Client: The target, an addiction module component from Planctomycetaceae, has a lone histidine, and it sits in the helix that my antibody Fv faces.

Target sequence: MSPETMSELNIQLTRKQQEMLLRGLRYVRSSIALDAQNWSEQLEEERHQKYSEIAELESLLNGAKIVEAAAI

Starting Fv: VH: QVQLQESGPGLVKPSETLSLTCTVSGGSMKYYFWSWIRQPPGKGLEWIGYIGYSGRTFYNPSLKSRVTISVDTAKNQFSLNLNSVTAADTAVYYCARETTYSWDGRGPEEGLDVWGQGTPVTVSS VL: DIVMTQSPLSLPVTPGEPASMSCRSSQSLLSAFGYTKLDWYLQKPGQSPQLLIYLASNRASGVSDRFSGSGSGTNFTLKISRVEAEDVGVYYCMQRFQALRTFGPGTKVDIK

Computed backbone of the complex, before any changes:
């Protein structure tokens, strides 16, 4: 084991992969809104947490490094 | 009403660490991004970074090697540390709340909707 | 990085008349969720910035309906239908499309 453990993932995406991930994220967000469960303070907090995490991930994906420069 | 107030020393010596704290009153820190922005004298706004609800930070690349933003939820506070300061770090420092999602899930994100009053920091020998 | 530019940098205005200013981004700010991630902030003399317009066209709570935002893609406009003395200050656009937020350089509005 190295003396340090890295916890972040660094990846490169094509434009199409970025678009597919963002489209998938839209469906994930929509599925949270359609979840048919009894209301409670705990469930509402979990929903708000998920929406905040989705917003954060969207912003990261929008800034992802794009390598689909077919002019290799 | 949510209010933000910056605190910390107004004078910092070159090469030392600038440390500021933002106290959040009148509301929860959950579900928001908590940001630091600075403004050098007579100049525009420069975004420094944020800490999100997940605890993940994101920093302006120009400052990333020197910046740490942290949160203390027990005290309802978040903080800025900027290492190895120079005269170029002289500015008014603002903390701000970013609404990343409507509280009730029904409305659009409103951006940097609450700002502190700002605290001037001078870096001088 | 998304570069934000604003024009004009200085905008002298006459009270009672309309005013208009522009913001441009180096790439589209339209999110996958259909929102344009551009805000407008006003910094009045001696004050902290305050949110005026969010998501390109929505007025923040308490903002006069004299202010309107428009635009999409990379070109954005803020209009004041009838300028008042309290509108003096510096107007900044900011993008939050990416995690790295960036501000424009500001348009300074002053009475002629």
């Amino acid at each position: 084991m190295s003396p340090e453990t890295m916890s972040e993932l660094n990846i490169q995406l094509t434009r199409k992969q970025q678009e597919m991930l963002l489209r998938g994220l839209r469906y994930v967000r929509s599925s949270i809104a359609l979840d048919a469960q009894n209301w409670s303070e705990q469930l509402e907090e979990e929903r708000h947490q998920k929406y905040s995490e989705i917003a954060e991930l969207e912003s990261l994906l929008n800034g992802a490094k794009i390598v689909e420069a077919a002019a290799i | 009403q949510v209010q933000l107030q910056e605190s910390g020393p107004g004078l910092v010596k070159p090469s030392e660490t600038l440390s500021l704290t933002c106290t959040v009153s009148g509301g929860s820190m959950k579900y928001y991004f908590w940001s630091w922005i600075r403004q050098p004298p007579g100049k525009g706004l420069e975004w420094i970074g944020y800490i999100g609800y997940s605890g993940r930070t994101f920093y302006n690349p120009s400052l990333k090697s020197r910046v740490t933003i942290s949160v203390d939820t027990a005290k309802n506070q978040f903080s800025l540390n900027l290492n190895s300061v120079t005269a170029a770090d002289t500015a008014v420092y603002y903390c701000a709340r970013e609404t990343t999602y409507s509280w009730d899930g029904r409305g659009p994100e409103e951006g940097l909707d609450v700002w502190g009053q700002g605290t001037p920091v001078t870096v001088s020998s | 990085d998304i570069v934000m530019t604003q024009s004009p940098l200085s905008l002298p205005v006459t009270p009672g008349e309309p005013a208009s200013m522009s913001c441009r981004s180096s790439q589209s700010l339209l999110s996958a969720f259909g929102y344009t991630k551009l805000d407008w902030y006003l910094q009045k003399p001696g004050q902290s910035p305050q949110l005026l317009i969010y998501l390109a066209s929505n007025r923040a709570s308490g903002v006069s309906d004299r202010f309107s935002g428009s635009g999409s893609g990379t070109n954005f406009t803020l209009k004041i239908s009838r300028v008042e003395a309290e509108d003096v200050g510096v107007y900044y656009c900011m993008q939050r499309f990416q995690a790295l937020r960036t501000f424009g350089p500001g348009t300074k509005v002053d009475i002629k």

Consultant: That is His48. The heavy chain, HC, surrounds it with aromatic side chains, while the light chain, LC, lies farther along, around target Glu58 and Asn62. Antibody residues carry HC or LC here, and unprefixed ones are the target's; numbering is sequential along each chain. All the structures and binding effects we discuss are computed predictions rather than measurements.

Client: Does HC Y101S + LC S31K make the Fv less effective at binding the target?

Consultant: Yes, it is predicted to be far less effective, so the starting design remains our baseline. HC Tyr101, in CDR-H3, rests against His48 and Tyr51, and LC Ser31, in CDR-L1, hydrogen-bonds to Glu58. The variant has no reliable modelled pose. Losing the ring's broad surface may hurt, but either edit could be responsible.

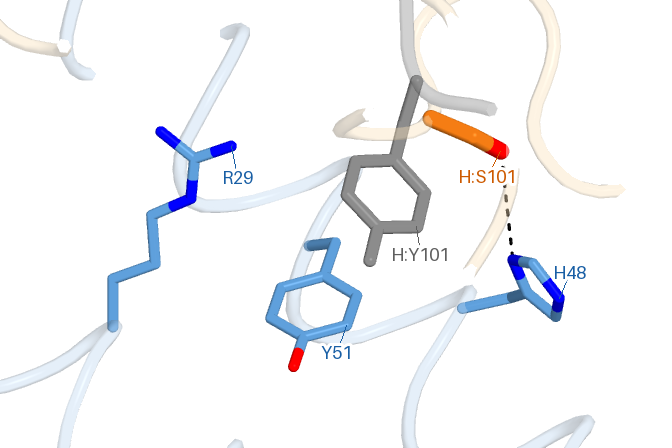
HC Y101S, with the old side chain in gray, the new one in orange, and target Arg29, His48 and Tyr51 in blue. Dashes in these pictures mark polar contacts in a single prediction; the description keeps to bonds found in a majority of the models.

Client: Say whether LC S31Q raises binding.

Consultant: It doesn't; it lowers predicted binding, and the baseline stands. Again the pose is too uncertain to read new contacts. Both longer replacements for LC Ser31 appear in poorer variants, which suggests that a short hydroxyl suits the space beside Glu58.

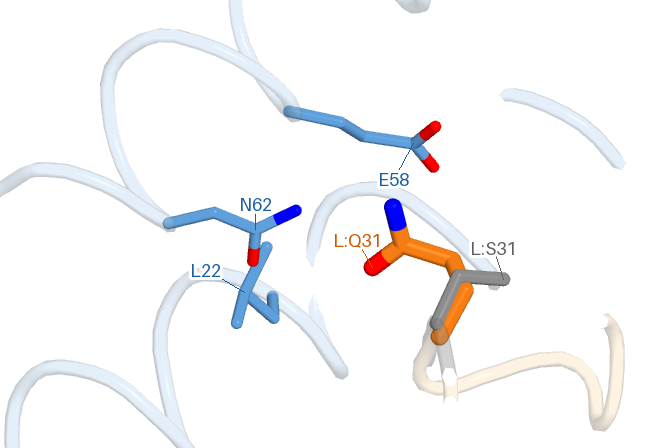
LC S31Q with target Leu22, Glu58 and Asn62.

Client: Is HC Y53H + LC R101G expected to increase affinity?

Consultant: No; a decrease is expected, so neither edit is kept. In CDR-H2, HC Tyr53 lies against Gln49, and histidine there also reaches Ser52 and Glu53. HC Arg56 gains contact with Leu60. In CDR-L3, LC Arg101 grazes Ser59, whereas glycine makes no lasting contact. These contacts don't explain the decline.

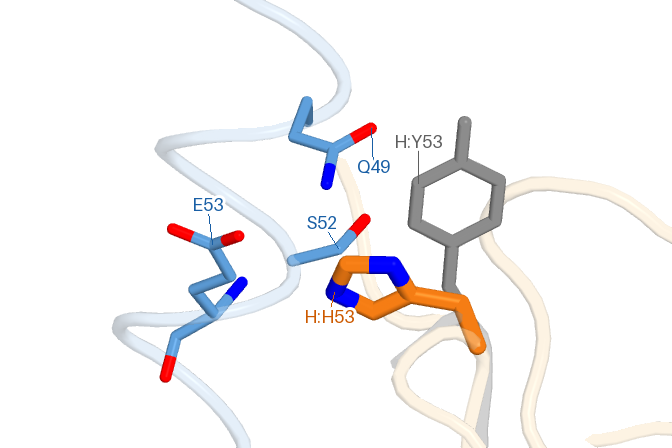
HC Y53H beside target Gln49, Ser52 and Glu53.

Client: Help me understand the effect of LC A99L on how well the Fv recognises the target.

Consultant: Predicted recognition looks essentially the same, and the baseline keeps alanine. LC Ala99, in CDR-L3, touches Ser59 and shares a backbone-to-backbone hydrogen bond with it. Leucine contacts both Ser59 and Leu60 but loses that bond. Meanwhile HC Phe58 leaves Leu60 and HC Tyr50 gains a hydrogen bond to Glu56. The gains and losses plausibly cancel.

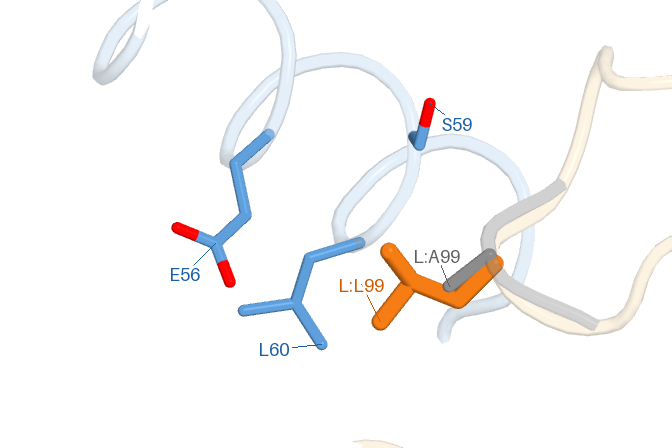
LC A99L near target Glu56, Ser59 and Leu60.

Client: How's binding affected by LC F97I?

Consultant: Negatively, in the prediction, so we leave it out. Either residue at this CDR-L3 position sits against Asn62 and hydrogen-bonds to it through the backbone, so the contacts give no explanation. Perhaps a flat ring covers the asparagine's amide better than a branched side chain does.

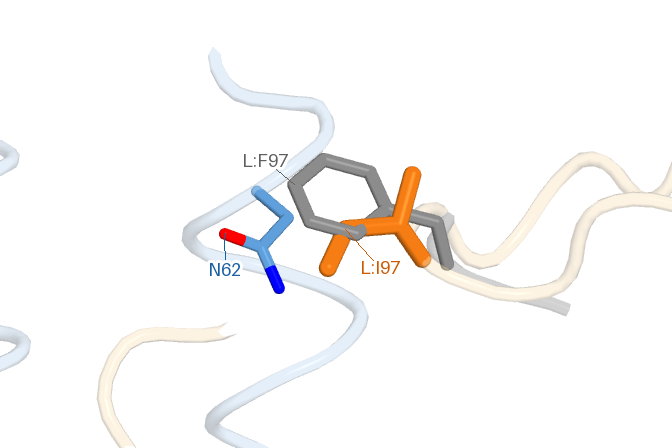
LC F97I next to target Asn62.

Client: Does HC Y101D + LC R101Y render the Fv less effective at binding?

Consultant: Yes, less effective as modelled, and the baseline is unchanged. HC Asp101 keeps the tyrosine's contact with Tyr51 but loses His48, and LC Tyr101 lacks the arginine's faint touch on Ser59. HC Thr100 gains a hydrogen bond to Ser52, but LC Gln98 loses its bond to Asn62, and LC Ala99 loses its packing with Ser59 and bonds to it differently. Uncovering the histidine and disturbing CDR-L3 could both contribute.

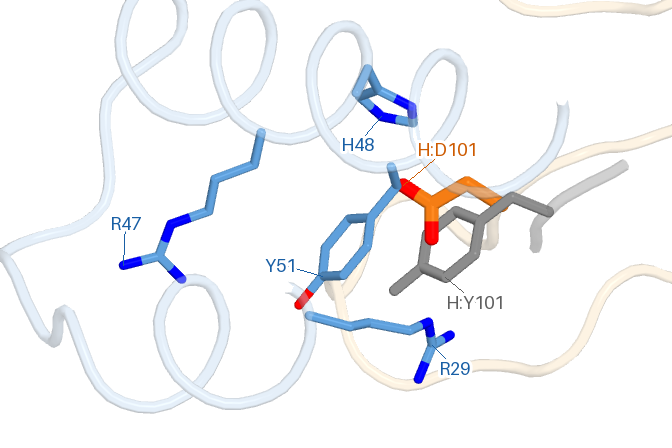
HC Y101D with target Arg29, Arg47, His48 and Tyr51.

Client: Tell me whether HC T100P + HC W103Y raises binding.

Consultant: It does in the prediction, and this variant becomes the baseline. Both edits are in CDR-H3. HC Thr100 only skims Ser52 and Ala55, while proline settles against Ala55. HC Trp103 leans on His48; tyrosine keeps that contact, adds Tyr51 and Glu44, and hydrogen-bonds to Glu44. HC Tyr101 also gains a hydrogen bond to His48.

Tyrosine offers a smaller ring tipped with a hydroxyl, which may suit this polar patch, and proline may steady the loop by restricting its backbone. Since they arrive together, neither can take the credit alone.

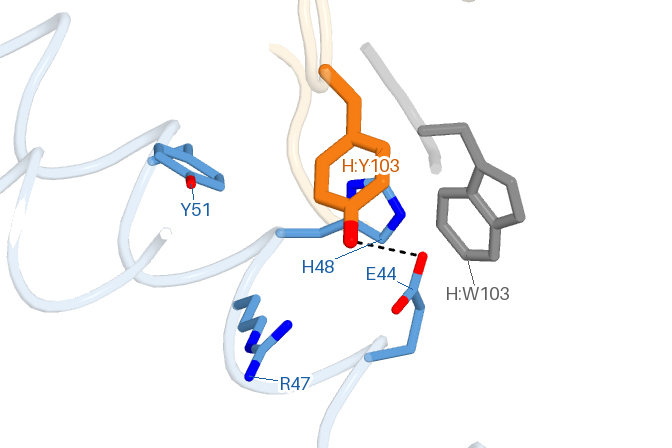
HC W103Y, with the old binder laid onto the new pose, beside target Glu44, Arg47, His48 and Tyr51.

Client: Should we expect HC R56W + LC K37G to increase affinity?

Consultant: No; a decrease is expected, and both edits are set aside. In this baseline, HC Arg56 of CDR-H2 only brushes Glu56 and Leu60. Tryptophan lies against both and hydrogen-bonds to Glu56. In CDR-L1, glycine removes the light contact of LC Lys37 with Glu58. Elsewhere, HC Pro100 leaves Ala55, and HC Tyr101 loses its His48 bond and Ser52 contact. Those losses, or the missing positive charge near Glu58, may outweigh the local gain.

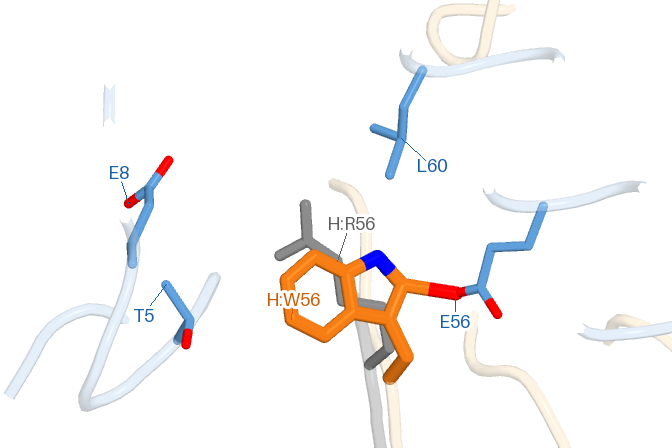
HC R56W among target Thr5, Glu8, Glu56 and Leu60.

Client: I wonder what HC F33R + HC Y101Q does to recognition.

Consultant: Predicted recognition suffers, so the baseline holds. HC Phe33, in CDR-H1, presses against Glu56; arginine only grazes it, along with Ser52 and Ala55, despite its complementary charge. HC Gln101 hydrogen-bonds to Arg29 and, through its backbone, to His48, but lacks the tyrosine's packing with Tyr51 and Ser52. HC Tyr103 trades Tyr51 for Trp39, and HC Pro100 loses Ala55. My inference is that new polar contacts don't make up for the lost aromatic surfaces.

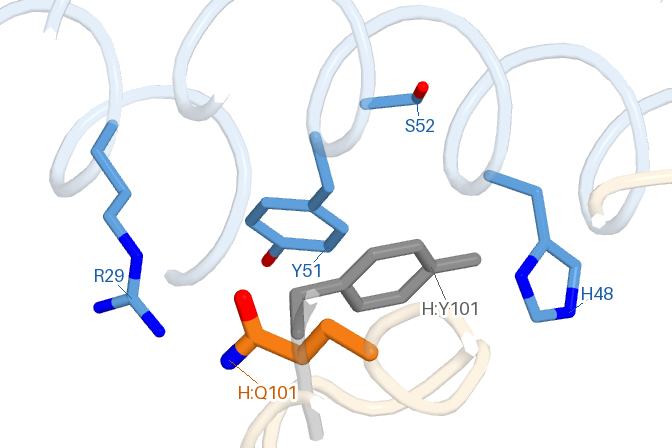
HC Y101Q with target Arg29, His48, Tyr51 and Ser52.

Client: How's binding affected by HC Y50F + HC Y101K?

Consultant: Negatively, as computed; neither is carried forward. Without its hydroxyl, HC position 50 in CDR-H2 loses a marginal contact with Glu56. HC Lys101 still touches Tyr51, but gives up the His48 hydrogen bond and brings a positive charge close to Arg29. The salt bridge from HC Lys30 to Glu45 also goes, and HC Glu109 sits near the similarly charged Glu58. Repulsion may contribute, though every variant lacking HC Tyr101 fares worse whatever the replacement's charge, always with a second edit present.

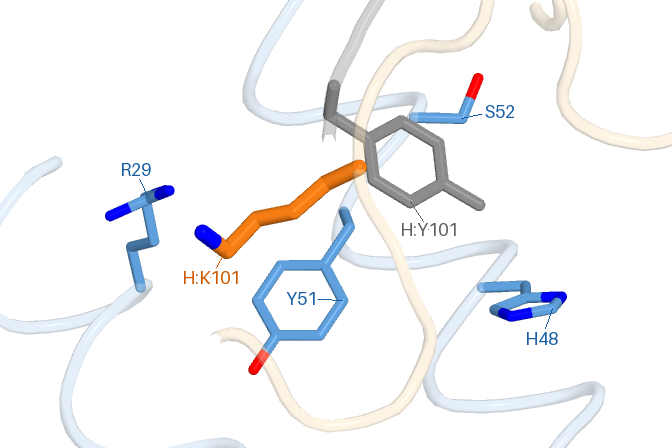
HC Y101K near target Arg29, His48, Tyr51 and Ser52.

Client: Does HC G55Y + LC F97A leave the Fv less effective at binding?

Consultant: Yes, the prediction is less effective binding, and we keep the baseline. HC Gly55, in CDR-H2, just reaches Met6, while tyrosine finds no stable partner. LC Ala97 retains the backbone hydrogen bond to Asn62 but loses the ring's packing. LC Ala32 gains a backbone bond to Glu58, and HC Pro100 slips off Ala55. The result fits the earlier hint that LC Phe97's ring matters, though replacing a flexible glycine may carry its own cost.

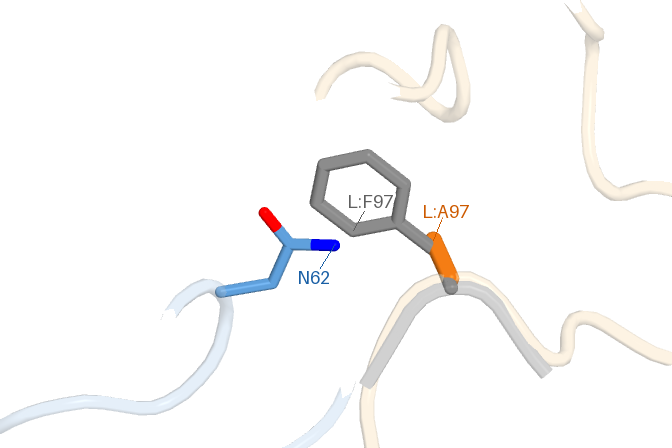
LC F97A beside target Asn62.

Client: Say whether LC A32Q raises binding.

Consultant: It doesn't; predicted binding is flat, so alanine stays. LC Ala32, in CDR-L1, lightly touches Leu22, Arg26 and Glu58. Glutamine makes fuller contact with Leu22, but a flexible polar side chain probably gains little from lying against a hydrophobic one.

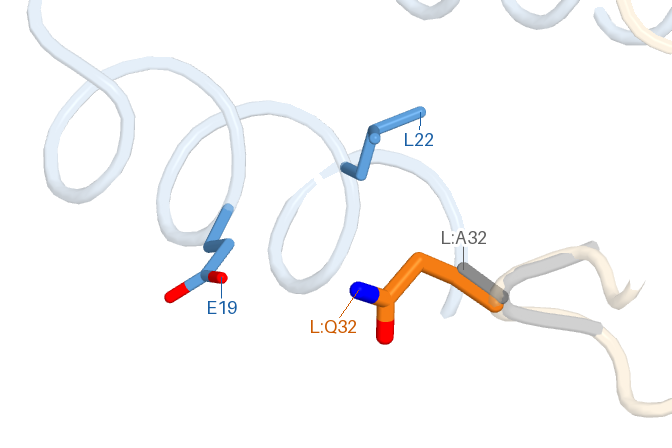
LC A32Q with target Glu19 and Leu22.

Client: Is HC Y31H expected to increase affinity?

Consultant: No; essentially no change is expected, and the baseline keeps tyrosine. HC Tyr31, in CDR-H1, lies across Glu45, His48 and Gln49, with a backbone hydrogen bond to Ser52. Histidine preserves all that and adds hydrogen bonds to Glu45 and Gln49. Such bonds replace ones made with water, which may be why they bring no clear benefit.

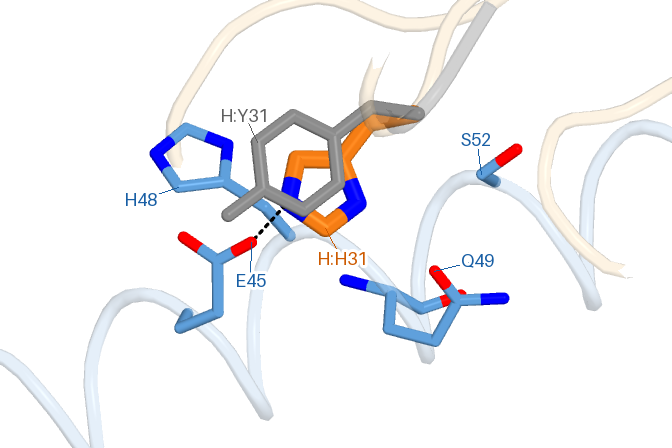
HC Y31H among target Glu45, His48, Gln49 and Ser52.

Client: Could you explain the effect of HC G52T on recognition?

Consultant: Predicted recognition improves, and the edit joins the baseline. HC Gly52, in CDR-H2, has no consistent target contact, and threonine only brushes Glu56. HC Pro100 also shifts from Ala55 to Ser52. Such small changes hardly explain the gain. Threonine may limit the loop's flexibility and help position its neighbours.

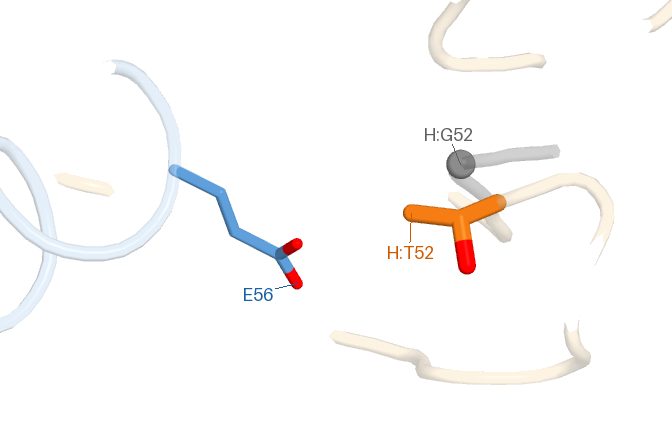
HC G52T next to target Glu56.

Client: How's binding affected by HC R56W on its own?

Consultant: Negatively, by prediction, so arginine stays. In the current baseline, HC Arg56 rests against Met6 and Glu56 and forms a salt bridge with the latter. Tryptophan manages only a glancing contact with Glu56. Being neutral, it cannot pair with that charge, a plausible drawback in both variants that carry it.

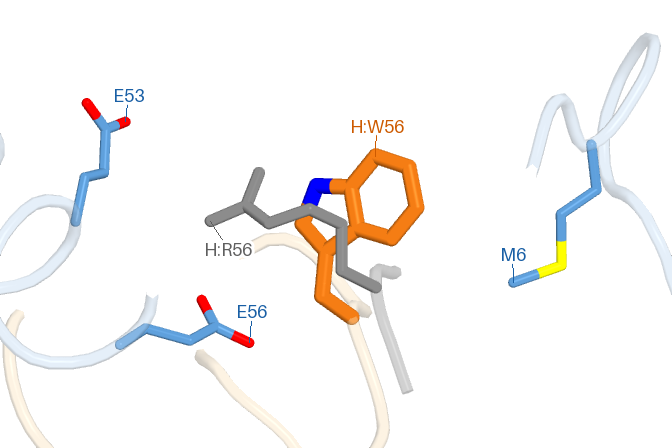
HC R56W with target Met6, Glu53 and Glu56.

Client: Which design comes out best overall?

Consultant: The one carrying HC G52T + HC T100P + HC W103Y. Its predicted binding is far better than the starting design's, with moderate confidence in the modelled interface.

Final Fv: VH: QVQLQESGPGLVKPSETLSLTCTVSGGSMKYYFWSWIRQPPGKGLEWIGYITYSGRTFYNPSLKSRVTISVDTAKNQFSLNLNSVTAADTAVYYCARETPYSYDGRGPEEGLDVWGQGTPVTVSS VL: DIVMTQSPLSLPVTPGEPASMSCRSSQSLLSAFGYTKLDWYLQKPGQSPQLLIYLASNRASGVSDRFSGSGSGTNFTLKISRVEAEDVGVYYCMQRFQALRTFGPGTKVDIK

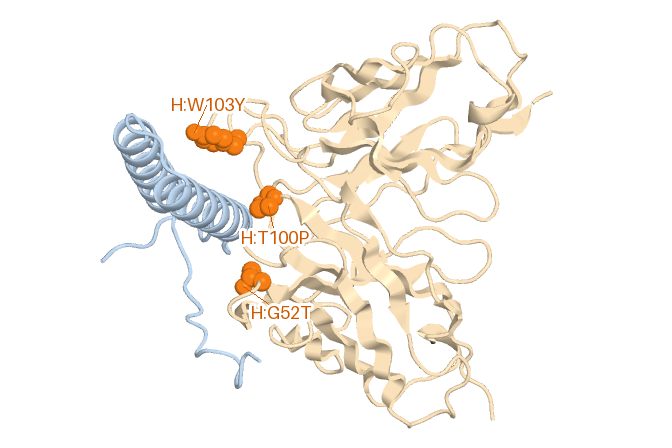
The whole final complex, with the target in pale blue, the binder in pale orange, and the side chains that differ from the start as orange spheres.

Client: So what does this target want from a binder?

Consultant: The predictions favor aromatic rings with polar groups around His48 and Tyr51. HC Tyr101 and HC Tyr103 contact both, and in the final model they hydrogen-bond to His48 and Arg47 respectively. HC Pro100 is favored together with HC Tyr103, and HC position 31 accepts tyrosine or histidine.

Around Glu56, they favor the positive charge of HC Arg56 and threonine over glycine at HC position 52. HC Phe33 and the hydroxyl of HC Tyr50 also meet that glutamate, while HC Phe58 covers Leu60 and framework HC Lys64 pairs with Glu8.

On the LC side, they favor small LC Ser31 at Glu58 and aromatic LC Phe97 at Asn62, with LC Gln98 and LC Ala99 hydrogen-bonding to the target's backbone. LC Phe33 fills the patch around Leu25 and Ile54, though no variant tests it.

The predictions argue against lengthening LC Ser31, putting tryptophan at HC position 56, or removing the ring of LC Phe97 and, less directly, that of HC Tyr101. Extra contacts alone are a poor guide, since several variants add them with no predicted gain in binding.